Our target was the ATP synthase epsilon chain from Actinomyces: MALRIEVVSPAGHVWDGQASQVRVPLIDGEMGILPGRQSLLALVGDGRLHVEALDGRMVTIGVKGGFCSVDQDVITIAADEARREAPGGAHQGAEG

The starting binder was this nanobody, numbered sequentially along its chain: EVQLVESGGGLVQAGGSLRLSCVASGIFFFDSIHAWYRQPPGNERDWVATIGIPKPLYADSVKGRFTVSRDNAKNTLYLQMNSLEPEDTATYYCWDARPSIWGQGTLVTVSS

Here is the predicted structure of the unmutated complex.
Amino acid sequence: MALRIEVVSPAGHVWDGQASQVRVPLIDGEMGILPGRQSLLALVGDGRLHVEALDGRMVTIGVKGGFCSVDQDVITIAADEARREAPGGAHQGAEG
Amino acid sequence: EVQLVESGGGLVQAGGSLRLSCVASGIFFFDSIHAWYRQPPGNERDWVATIGIPKPLYADSVKGRFTVSRDNAKNTLYLQMNSLEPEDTATYYCWDARPSIWGQGTLVTVSS
């Protein structure tokens, strides 16, 4: 069993894919979602959406506001602002 | 082809009521998440209300005044707006989650 997740914002589609688990920053705390989750509709806070994709990737999407819907293993994140985070790199000053 | 068409907007006096409708074609509404947004003149689009399971959500500015509902037999989403205020003046948009699409909007003008 897998989750299907879509992330959208007013500017358009941000990301979608299949996942084994998703962690969502709600206004009252972080929520972990696994397949078989009871349906819910909740307000999204400011934070990071973490997606463990089925293809082995870990995807992080910064989100700010909006709502999250979970139903029959389909997750919809409609964020007021959303941006997929690029992998971080090491920054090294000349002085280290 | 999937389309959402809003209607029911118009001019109304403060304190009045309107009911907006959003009719879908090319999809079947009953198992999806639907929301209303609004865009005041010259401003960004703001979330208003979302219908879904187990219960709808509302923006604080409209709680107690607006009610979102759905008639699956007519493939129609509704927004009942009561106790309207001039700050409710905006173009109101219907949104569907699957597929993620917007309607064209319907203008609501609330006069003092």

Every structure and every effect on binding here was predicted by computation, and none was measured.

We begin with L57F, in the nanobody's CDR2 loop, where the leucine rested against the target's L41, A42 and L43. Predicted binding was reduced. The model could not place this variant with confidence, so it offered no reliable new contacts. Phenylalanine is also hydrophobic, so the likelier trouble was the size and shape of its ring.

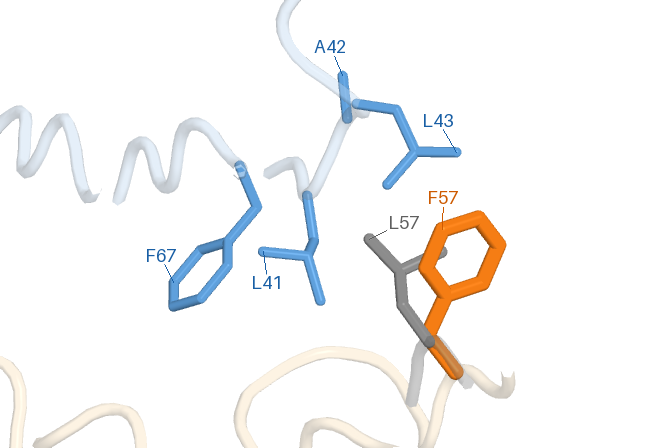
L57F beside target residues L41, A42, L43 and F67, with the old side chain in gray, the new one in orange and the target's residues in blue. Only one of the repeated predictions is pictured each time, with dashes for its possible hydrogen bonds; the text goes by what most predictions agree on, which may be fewer bonds.

Next came G52T, in the same loop, at a glycine that only grazed the target's L41. This was a poorer predicted binder than the running best, still the starting design, and its placement was uncertain. The site may have lacked room for a side chain, or needed a backbone shape that glycine adopts most easily.

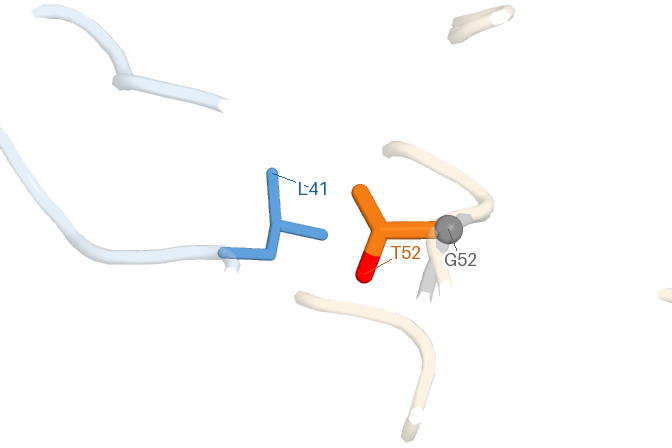
G52T laid onto the earlier design's pose, next to target L41.

G52N/A97I changed that glycine together with a CDR3 alanine that lightly touched the target's E6 and T76. Predicted affinity fell, and no trustworthy complex emerged. Both changes added bulk, and either could have been responsible.

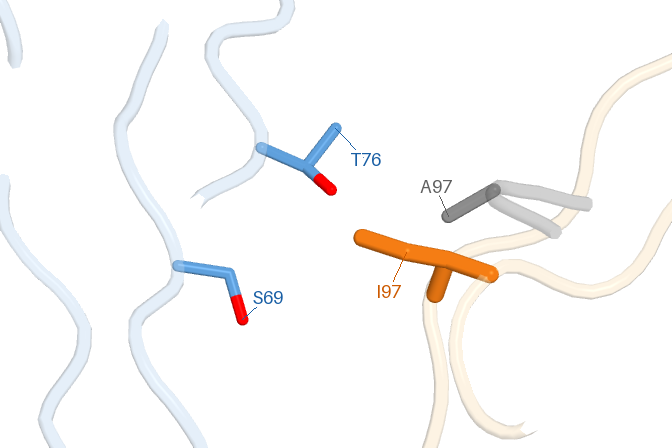
The A97I change, with target S69 and T76.

K55R exchanged one positive residue for another at a CDR2 position that just brushed the target's L41. The change was predicted to be neutral and was not kept. Arginine made the same marginal contact, which suggested that neither side chain contributed much.

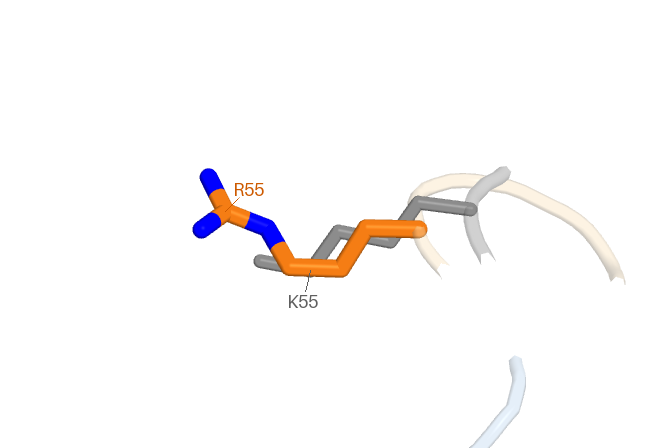
K55R, with no target residue near enough to be drawn.

In CDR1, A35G removed a methyl group that sat against the target's F67. By the model, this variant was less likely to bind, and it had no dependable docking position. Losing the methyl may have left a gap beside the aromatic ring, or glycine may have loosened the backbone.

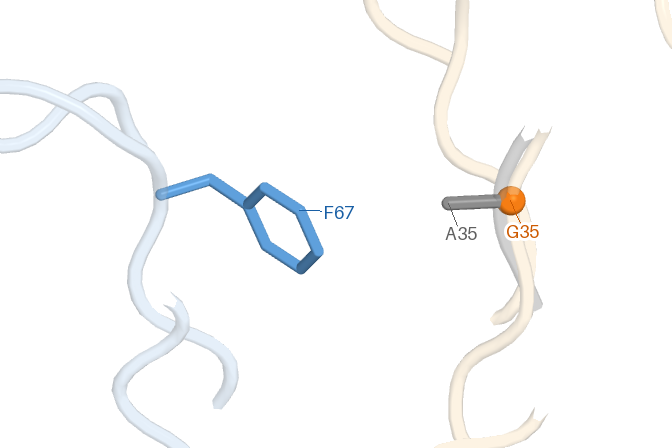
A35G overlaid on the earlier pose, beside target F67.

Over in CDR3, R98V replaced an arginine that lay against the target's V74. Predicted binding was essentially unchanged, so the running best kept its arginine. The valine leaned on the target's E6 instead. One contact may have made up for the other, and the positive charge seemed dispensable in this setting.

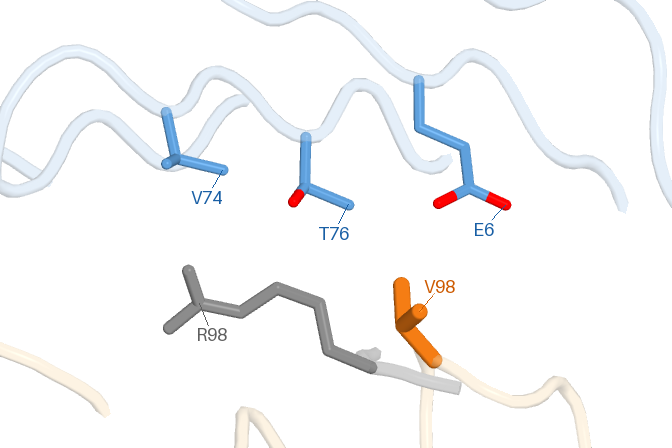
R98V among target residues E6, V74 and T76.

G52V/A97R returned to the two small residues that skimmed the target, the glycine at L41 and the alanine at E6 and T76. The pair was predicted to be deleterious. No convincing complex formed, so there was no evidence that the arginine could pair with E6. Crowding at either position was a plausible cause.

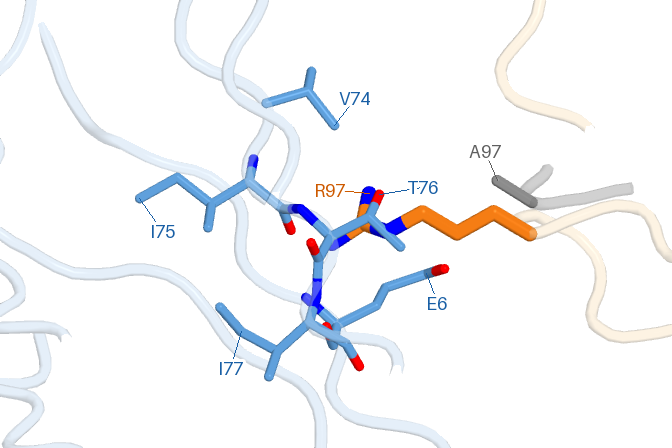
A97R on the earlier pose, with target E6, V74, I75, T76 and I77.

L57V shortened the leucine that covered the target's L41, A42 and L43. Predicted affinity dropped, and the model was unsure where the nanobody belonged. With both a larger and a smaller hydrophobic residue faring worse, the patch appeared to suit leucine's particular reach and shape.

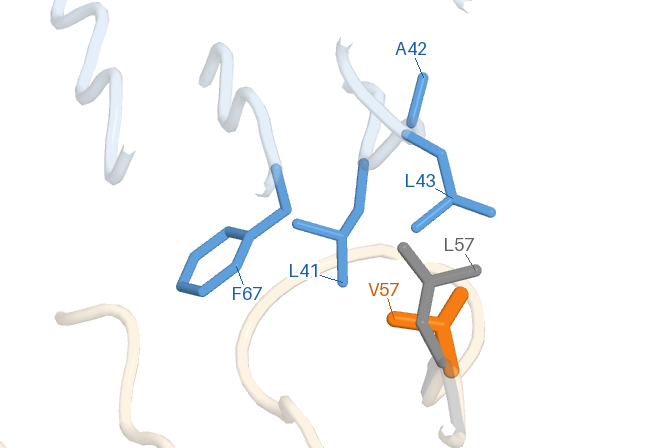
L57V superimposed on the earlier pose, facing target L41, A42, L43 and F67.

L57D/S100G changed the same leucine along with a CDR3 serine in faint contact with the target's V8. The result was a poorer predicted binder with no reliable placement. Burying a carboxylate against hydrophobic side chains is usually costly, although the effect of S100G could not be separated out.

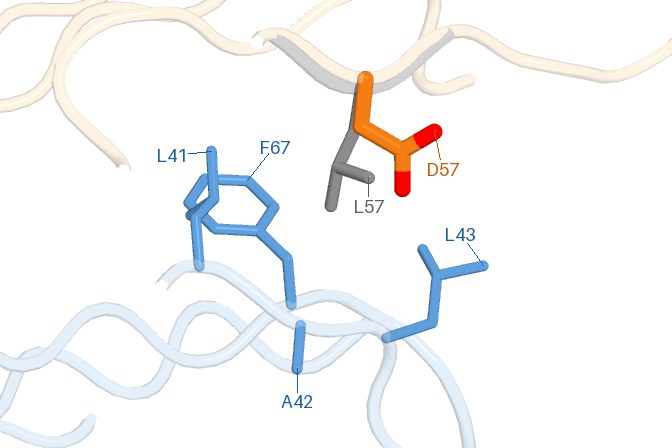
L57D on the earlier pose, with target L41, A42, L43 and F67.

G52E put a long acidic side chain on the glycine at the edge of the target's L41. Predicted binding was reduced, and the modelled arrangement was doubtful. Since the quite different threonine had also hurt, the loss of glycine was a simpler explanation than the charge.

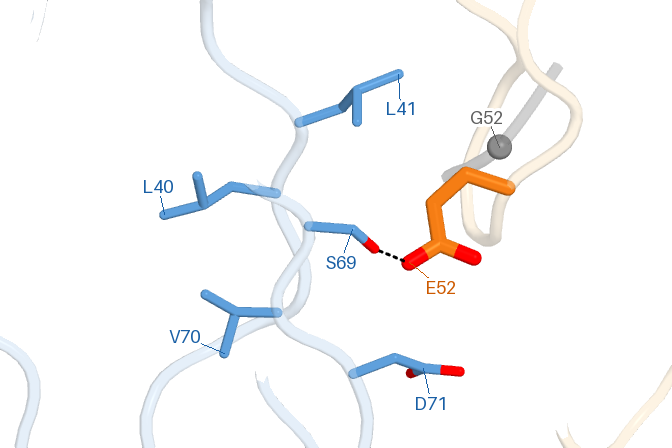
G52E near target L40, L41, S69, V70 and D71.

I33S/G52L combined another change at that glycine with one in CDR1, where the isoleucine nestled against the target's F67 and S69. The model made this variant less likely to bind and gave it no firm position. Serine may have given up hydrophobic contact, leucine may have crowded the interface, or both.

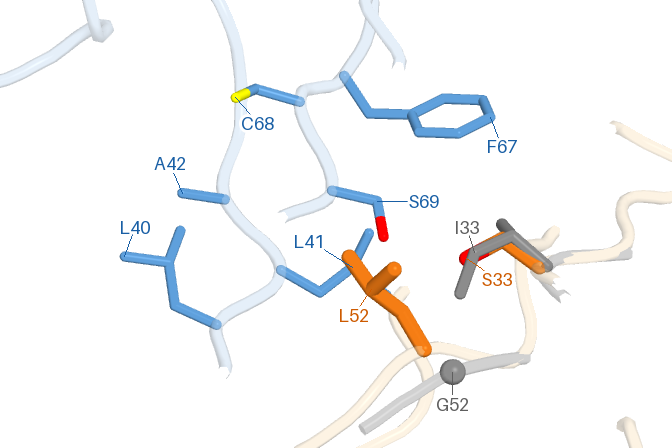
I33S/G52L laid onto the earlier pose, with target L40, L41, A42, F67, C68 and S69.

G52L/L57P altered two CDR2 residues, the glycine near the target's L41 and the leucine spanning L41 to L43. Predicted affinity fell, with no credible complex to inspect. Proline restricts the backbone and lacks an amide hydrogen, so it could have distorted this segment, but the lost glycine might have been enough by itself.

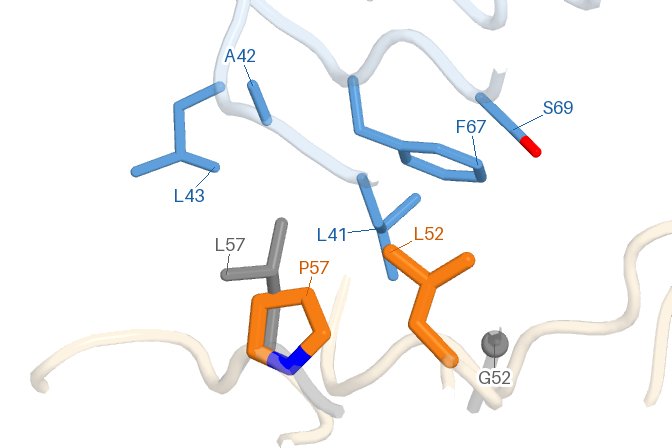
G52L/L57P on the earlier pose, with target L41, A42, L43, F67 and S69.

I51L/I53R changed the residues on either side of the glycine. The binder's I51 scarcely reached the target's L41, while I53 lay against S39 and shared a backbone-to-backbone hydrogen bond with L41. Predicted affinity rose sharply, and this variant became the running best, with both changes carried forward. In place of the old contacts, R53 formed a salt bridge with the target's D71, whereas L51 had no consistent contact with the target. Arginine's long, positive side chain suits an acidic residue beside a hydrophobic patch, so that bridge was a likely contributor. However, neither change was tried alone, and L51 might have helped by adjusting the loop.

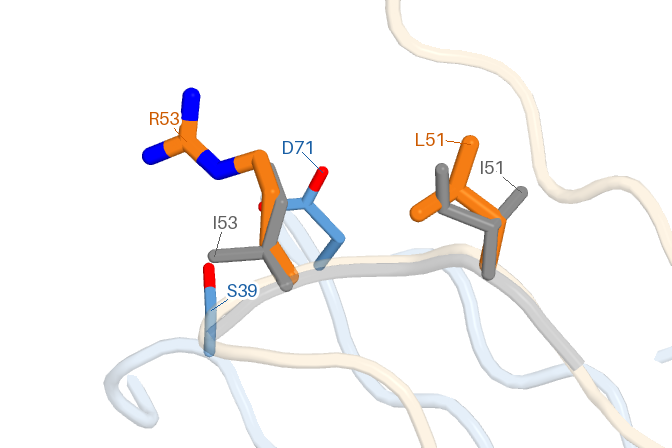
I51L/I53R, with target S39 and D71.

On that background, I33L moved a branch in the CDR1 side chain that met the target's F67 and S69. Predicted binding improved, and the change joined the running best. Leucine kept both contacts and also reached the target's T76, while the binder's R53 now pressed against D71 in addition to pairing with its charge. Branching farther from the backbone probably let the residue fit this surface more snugly.

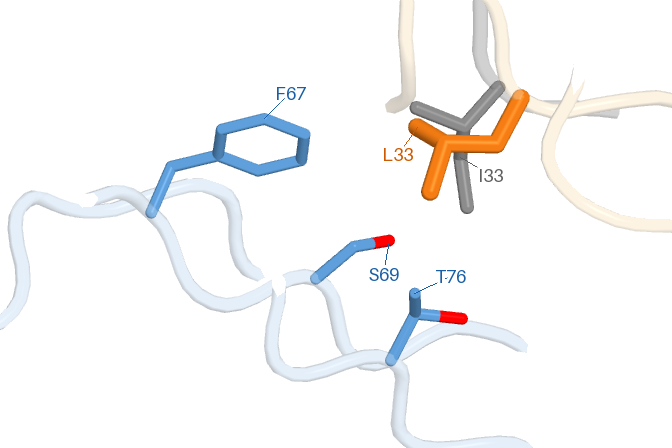
I33L beside target F67, S69 and T76.

L33F then put an aromatic ring in place of the leucine touching the target's F67, S69 and T76. This was a far poorer predicted binder than the running best, so leucine stayed. Phenylalanine touched the same residues, but the binder's R53 lost its close packing against D71. The ring may have nudged the nanobody out of position, though the contacts alone did not explain so large a drop.

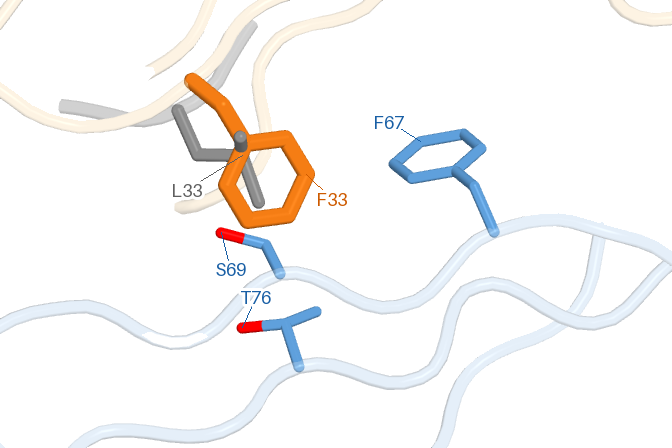
L33F beside target F67, S69 and T76.

T50G/L57S trimmed two CDR2 side chains, the threonine lying on the target's L41 and F67 and the leucine on L41, A42 and L43. Together the changes were predicted to be strongly deleterious, and the model could no longer settle on a complex. Presumably too little remained to cover the hydrophobic patch, although the share of each change was unknown.

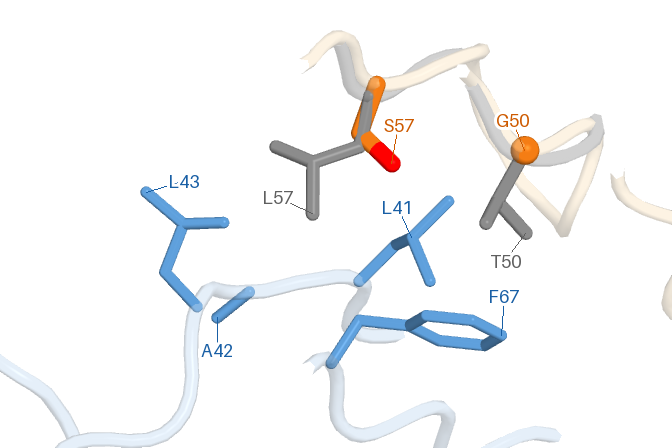
T50G/L57S overlaid on the earlier pose, with target L41, A42, L43 and F67.

G52I placed a branched hydrophobic residue at the glycine, which still only brushed the target's L41. By the model, the variant was much less likely to bind, and its position was unresolved. Polar, acidic and hydrophobic replacements had now each hurt on their own, which pointed to a need for glycine's small size or backbone freedom.

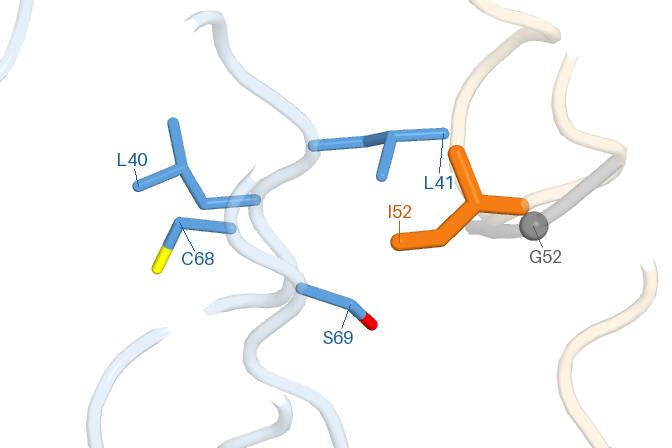
G52I on the earlier pose, near target L40, L41, C68 and S69.

The best design overall carried I33L/I51L/I53R and was a far better predicted binder than the start, with a confidently modelled interface.

Its sequence was: EVQLVESGGGLVQAGGSLRLSCVASGIFFFDSLHAWYRQPPGNERDWVATLGRPKPLYADSVKGRFTVSRDNAKNTLYLQMNSLEPEDTATYYCWDARPSIWGQGTLVTVSS

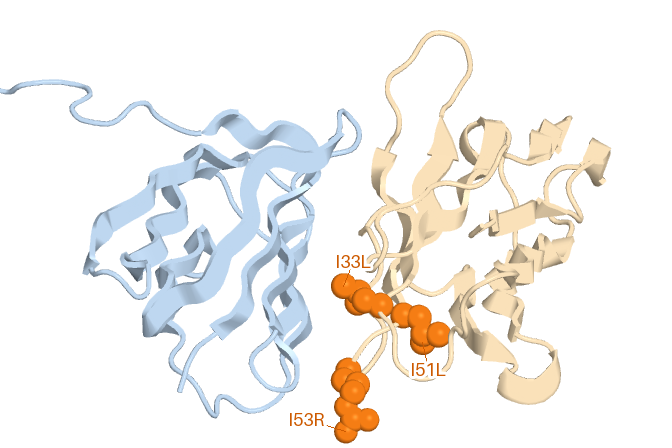
The whole final complex, with the target in pale blue, the binder in pale orange and the side chains that differ from the start as orange spheres.

So what did this target want from a binder? The predictions favored a closely fitted, mostly nonpolar cover for its L41, A42, L43 and F67. In the final design, the binder's L57 lay across the first three, T50 met L41 and F67, the framework's W47 met L43 and F67, and A35 sat against F67. At binder position 33, facing F67, S69 and T76, leucine was preferred to isoleucine and strongly preferred to phenylalanine.

Around that patch, the predictions favored arginine at binder position 53, introduced together with L51 and paired with the target's D71. The binder's P54 rested on the target's S39 and L40, W95 rested on V8, and R98 made a hydrogen bond to T76. Binder positions 55 and 98 each tolerated the one replacement tried there.

The predictions argued against stripping the binder's A35 to glycine, putting a bulky ring at 33, or exchanging L57 even for another hydrophobic residue. They also consistently favored keeping G52, a reminder that a residue can hardly touch the target and still be very difficult to replace.